# Side-chain swaps in a minibinder against the ATP synthase epsilon chain

The binder covered a largely β-stranded surface on the epsilon chain of gammaproteobacterial ATP synthase, where exposed nonpolar side chains were bordered by loops and charged residues. Two helices of the 65-residue minibinder lay on this surface, and a short strand between them paired with a strand of the target.

Target sequence: MSLELTIVSTERSIYKGQVSAVFAVGREGGFEIRPGHSHFLTCIETGHIYYDEVGKKQRQGLFVQGGLLEATPTSVIAVLDTAILTSEIDEEKEKEAILKATAALKHSGKINYSAALSELKESTTKLAILKELMQRRKH

Starting binder sequence: MSEKEKRKKRLKEMFKLAANILIRLLKNPDKYEIKAFDGEPMSPEEIIAKIIKHLPKIASMIKAV

The predicted pose of the binder on its target:
Amino acid sequence: MSLELTIVSTERSIYKGQVSAVFAVGREGGFEIRPGHSHFLTCIETGHIYYDEVGKKQRQGLFVQGGLLEATPTSVIAVLDTAILTSEIDEEKEKEAILKATAALKHSGKINYSAALSELKESTTKLAILKELMQRRKH
Amino acid sequence: MSEKEKRKKRLKEMFKLAANILIRLLKNPDKYEIKAFDGEPMSPEEIIAKIIKHLPKIASMIKAV
């Protein structure tokens, strides 16, 4: 049994295909969706999505920001503002962004503080996804 | 097909998917378990409001193409 997964973002169609599981993970928790799951809706803020394609061993991962996820017993639809495949995340760029955001938090006024905090959360989430997926791709 | 036309088609698909989710929710809100991404319970009214804010954003992107 499988789920039909559709993931689209403003920039591109990310994925459409059959999967055995979808995992949606935020800052403080997550959801596991398998075939036969009840009807479910959530709004996505910042986090990541993993999915297991039917017939493949390697789990796919995405950084996601903003949007909506619907699950039914047979399908999952994710409509996202931002969706970046883990293969497209530039680890060194994100490390540099964390350093800049951290420095900005130490020296910025009220307006710059909010932007720096948002950047830190975004880049930290992207690196966490890469680390988790890299550990699972050891061979 | 140009890159602008491909982008517009994707944004229209995105809009249709989100709008159809809203329609399904409005027709039968009690069918859905609704939670915020952090796991907190969320009312149908709250998620409806978020979707309604999101749709004009997508529509604006379509016009900008």

All structures and binding outcomes described here were computed, and none was measured. Each step made one swap in the template, meaning the best design up to that point, and was judged against it.

## 1. I21M

I21, in the binder's first helix, rested against target residues L41, L68, E70 and I77. Evaluation of I21M suggested essentially unchanged binding, and the starting design remained the template. Methionine reached the same residues, probably because its flexible, nonpolar chain could fill much the same space.

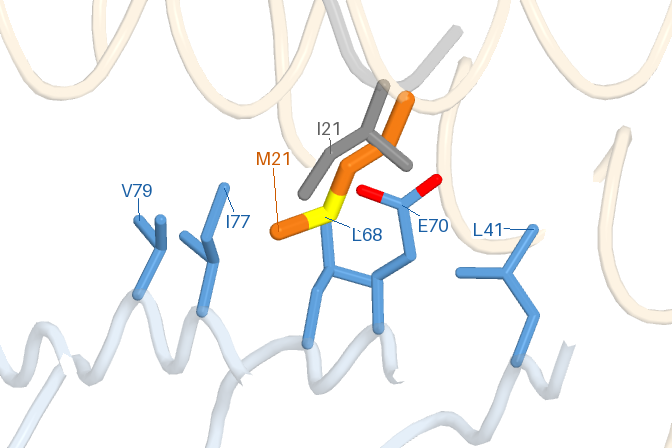
Binder swap I21M beside target L41, L68, E70 and I77, with the old side chain in gray, the new one in orange and target residues in blue. Only one of the repeated predictions is pictured each time, with dashes for its possible hydrogen bonds; a bond that most other predictions lack is treated as absent in the text.

## 2. K31E

The binder's loop residue K31 lay against target H39. The K31E form was predicted to grip the target about as tightly and was not kept. Glutamate preserved the contact and added a hydrogen bond to H39, while binder F37 picked up target T46. The tolerance of a charge reversal implied that charge mattered little here.

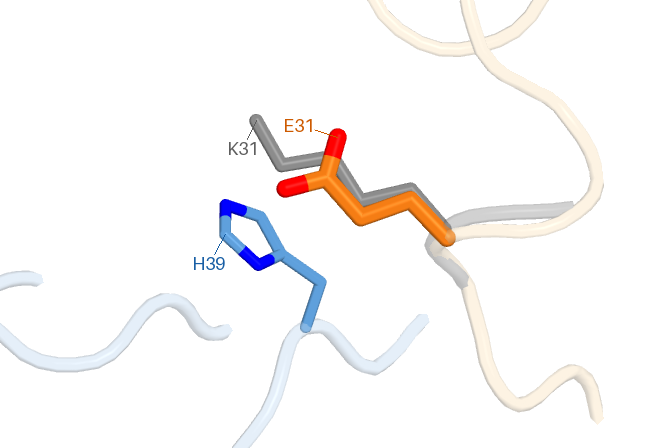
Binder swap K31E beside target H39.

## 3. I21E

This step replaced binder I21, the contact for target L41, L68, E70 and I77, with glutamate. The variant was predicted to be strongly affinity-reducing and was discarded. No reliable bound arrangement emerged, so its contacts could not be assigned. Burying a charge among leucine and isoleucine side chains was probably costly, and the acidic E70 may have added repulsion.

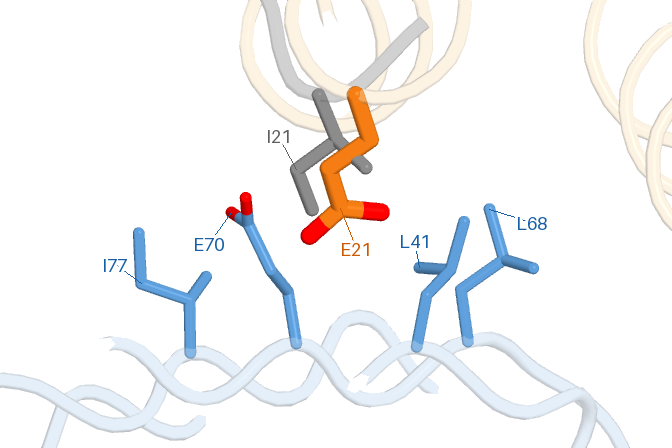
Binder swap I21E with target L41, L68, E70 and I77.

## 4. I21R

Arginine was next placed at binder I21, which faced the same patch of target L41, L68, E70 and I77. In this binder, I21R sharply reduced predicted binding and was dropped. The complex again could not be modelled with confidence. Although arginine could in principle pair with E70, the loss with either charge, and the tolerance of methionine, pointed to a need for a nonpolar side chain.

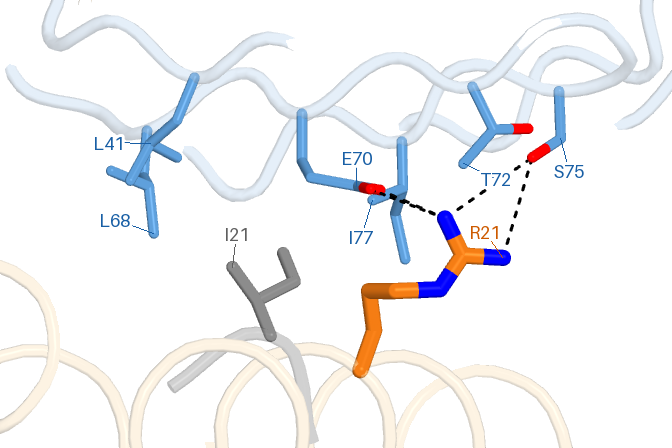
Binder swap I21R with target residues including L41, L68, E70 and I77.

## 5. A18K

A18, in the binder's first helix, only grazed target V79. Modelling A18K suggested about the same binding, so the template stood. Lysine lay against target L68 and V79, and binder F37 gained target T46. However, the hydrogen bonds from binder R7 to the target's T10 backbone and from binder H54 to target D81 disappeared. These gains and losses may have cancelled.

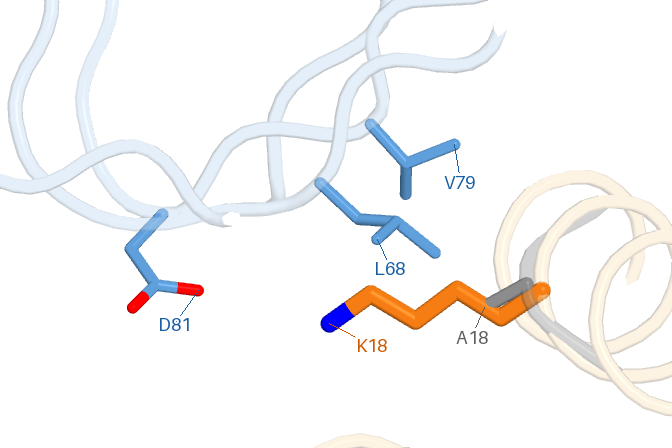
Binder swap A18K near target L68, V79 and D81.

## 6. I34G

I34, in the binder's strand, made only marginal contact with target L41. The I34G form was predicted to hold the target far less tightly and was rejected. Glycine remained marginal to L41, while binder E33 lost its side-chain contact with target F40 and binder I47 lost target T42. These changes alone hardly explained so large a drop. Isoleucine favors strands whereas glycine loosens them, so I34 may have supported the binder's own fold.

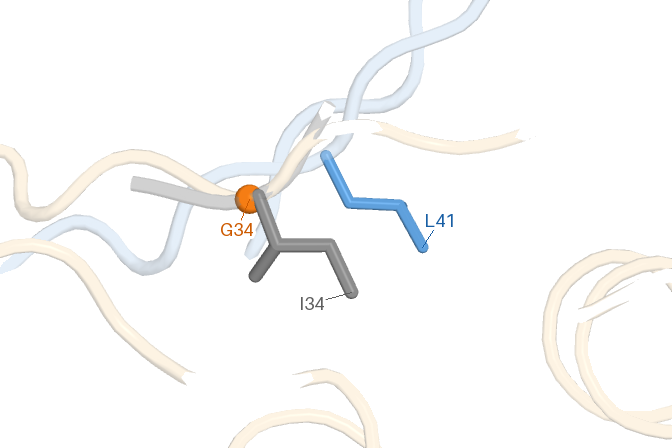
Binder swap I34G beside target L41.

## 7. D38Y

The binder's loop residue D38 just brushed target E28. In the modelled complex, D38Y was an affinity-reducing change and was not adopted. Tyrosine settled against target G26, but binder F37 lost its backbone hydrogen bond to target T42, and binder E33 no longer leaned on target F40. The bulky ring may have shifted the loop and adjoining strand.

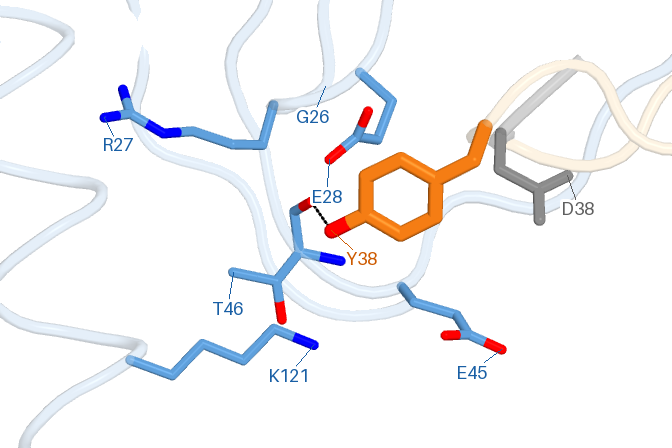
Binder swap D38Y near target G26, R27 and E28.

## 8. Y32D

Y32, just before the binder's strand, lay against target H39, F40, L41 and E70 and hydrogen-bonded to E70. In this binder, Y32D greatly weakened predicted binding and was set aside. The variant could not be placed reliably on the target. Aspartate probably lacked the reach and surface of the ring, and it would have brought negative charge toward E70.

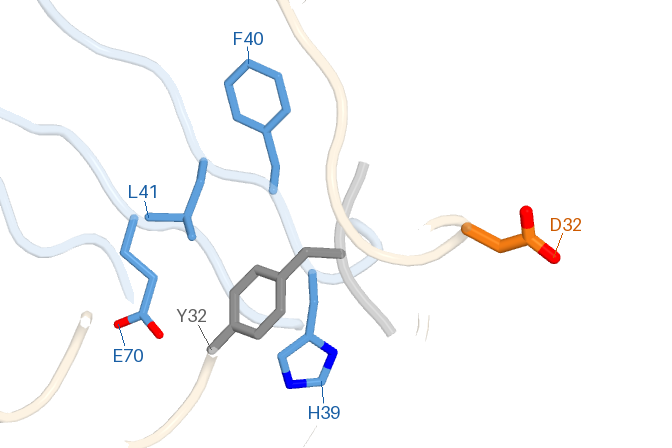
Binder swap Y32D, overlaid on the template's pose, with target H39, F40, L41 and E70.

## 9. K35M

K35, in the binder's strand, ran along target F31 and F40, and its backbone hydrogen-bonded to target L41 and T42. Evaluation of K35M suggested little change in binding, and lysine was retained. Methionine reproduced all these contacts. The aromatic rings seemed to need only a long chain to lie against, with or without a terminal charge.

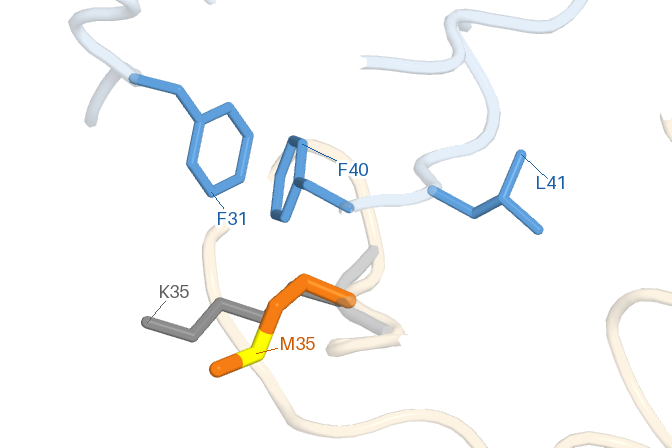
Binder swap K35M with target F31, F40 and L41.

## 10. M14F

M14, in the binder's first helix, covered target V8, S9, T10 and V79. The M14F form was expected to bind about as tightly and was not carried forward. Phenylalanine kept these contacts and reached target L80. Elsewhere, binder I34, F37 and H54 gained target L41, G30 and E45, respectively, while binder I21 and Y32 lost L41 and binder R7 lost its hydrogen bond to target T10. The ring apparently redistributed the packing without improving it.

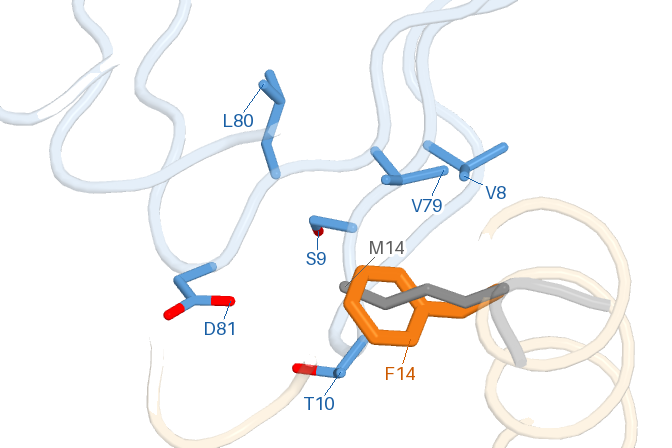
Binder swap M14F with target V8, S9, T10, V79 and L80.

## 11. E33I

Binder E33 formed backbone hydrogen bonds with target H39 and L41, and its side chain rested on target F40. The E33I variant was computed to be roughly affinity-neutral, leaving the template unchanged. Isoleucine made the same contacts, as might be expected where main-chain pairing did most of the work.

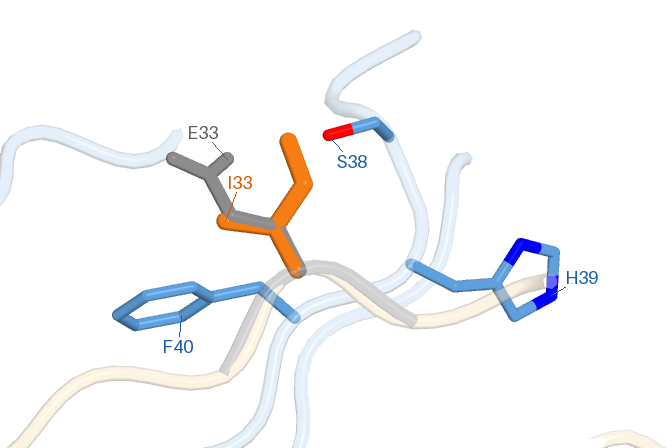
Binder swap E33I with target S38, H39 and F40.

## 12. R24D

R24, in the binder's first helix, formed a salt bridge with target E70. In this binder, R24D lowered predicted binding severely and was discarded. Aspartate put a negative charge close to E70, and binder I21 lost target I77. Exchanging attraction for repulsion was the likely cause, and a new salt bridge between binder K50 and target E45 did not compensate.

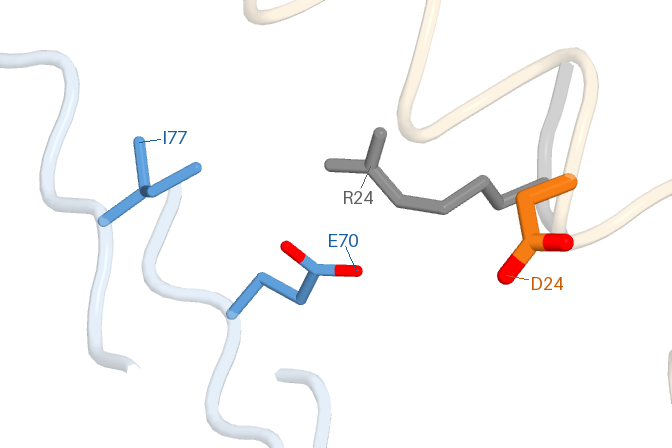
Binder swap R24D with target E70 and I77.

## 13. H54F

H54, in the binder's second helix, hydrogen-bonded to target D81. Modelling H54F suggested better binding, and this variant became the template. Phenylalanine gave up the hydrogen bond and lay against target G67, L68 and V79. Covering this nonpolar patch was probably worth more than a polar interaction that water could also supply.

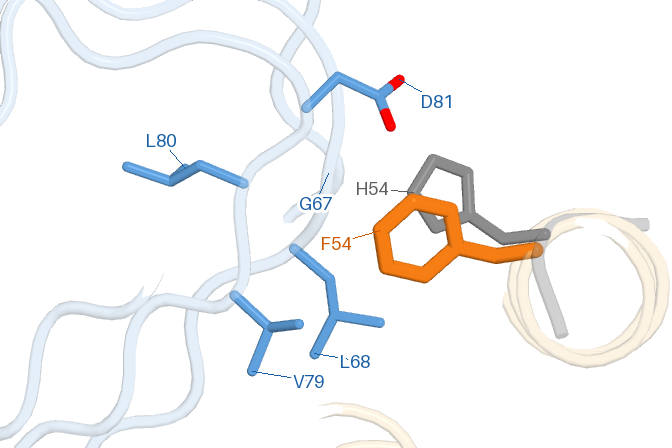
Binder swap H54F with target G67, L68, V79 and D81.

## 14. A36I

The binder's loop residue A36 made only glancing contact with target F31, T42 and C43. The A36I form was predicted to grip less tightly than the H54F template and was dropped. Isoleucine still only skimmed F31 and T42, no longer touched C43, and binder F54 lost target G67. The contacts gave no clear explanation, although a branched side chain may have strained the loop.

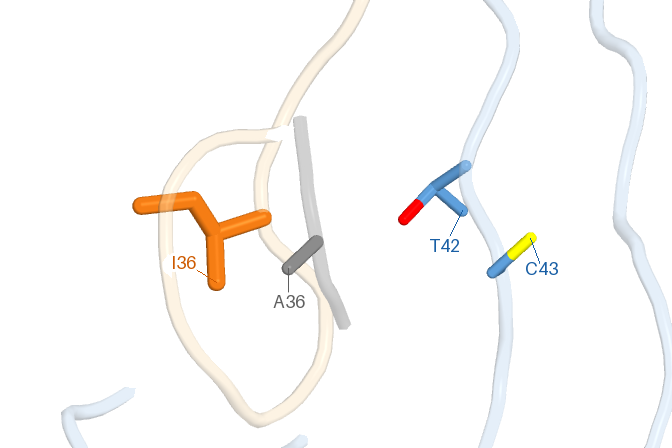
Binder swap A36I near target T42 and C43.

## 15. F37W

Binder F37 sat among target A24, V25, G26, F31, T42, I44 and T46, with backbone hydrogen bonds to target T42 and C43. The F37W variant was predicted to enhance affinity and became the template, with H54F retained. Tryptophan kept those neighbors, extended its packing to C43 and E45, and hydrogen-bonded to the T46 backbone. The earlier backbone bonds were lost, as was the contact between binder F54 and target G67. The larger indole probably filled the site better, while offering an NH donor that phenylalanine lacks.

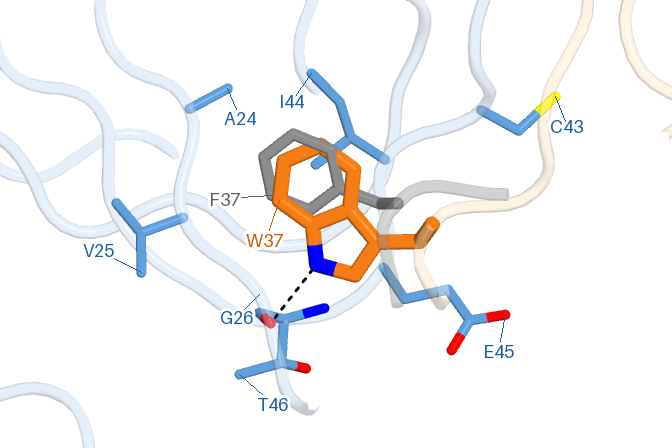
Binder swap F37W with target A24, V25, G26, C43, I44, E45 and T46.

## 16. K35R

Binder K35 still lay along target F31 and F40, with its backbone bonded to target L41 and T42. In this binder, K35R did not appreciably alter predicted binding and was not kept. Arginine preserved every contact. Together with the methionine result, this suggested that the end group of the long side chain mattered little.

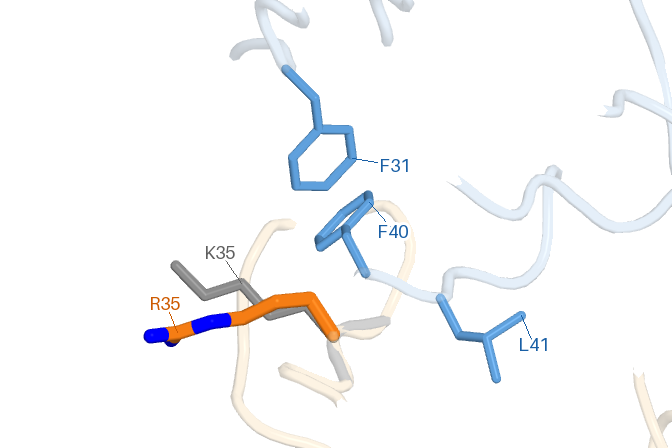
Binder swap K35R with target F31, F40 and L41.

## The resulting design and the target's preferences

The best design carried H54F and F37W. It was predicted to bind far better than the starting design, with a confidently modelled interface.

Final binder sequence: MSEKEKRKKRLKEMFKLAANILIRLLKNPDKYEIKAWDGEPMSPEEIIAKIIKFLPKIASMIKAV

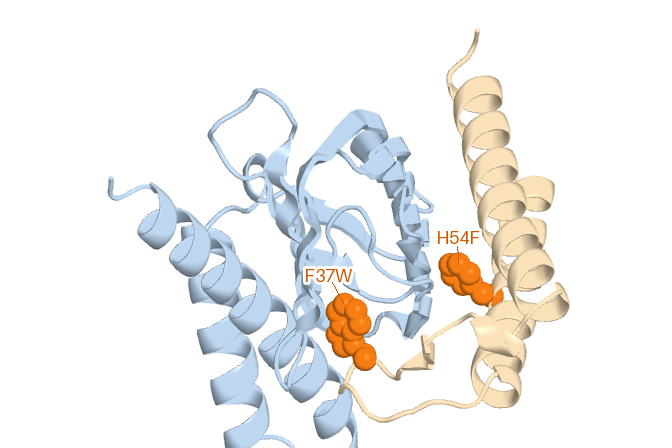
The whole final complex, with the target in pale blue, the binder in pale orange and the side chains that differ from the start as orange spheres.

The predictions favored nonpolar coverage of target V8, L41, L68, I77 and V79, supplied largely by binder M14, L17, I21 and F54. Binder position 21 accepted isoleucine or methionine, and position 14 methionine or phenylalanine. Position 54, which rested on target V79 in the final model, did better with phenylalanine than histidine. Tryptophan was preferred at binder position 37, in the site lined by target A24 to G26, F31 and T42 to T46. Target E70 was well served by the positive charge of binder R24 and the hydrogen-bonding ring of binder Y32.

Along the target's H39 to T42 segment, the models favored preserving backbone pairing, with some freedom in the side chains at binder positions 31, 33 and 35. They disfavored either charge at binder position 21, aspartate at 24 or 32, glycine at 34, and the bulkier residues tried at 36 and 38.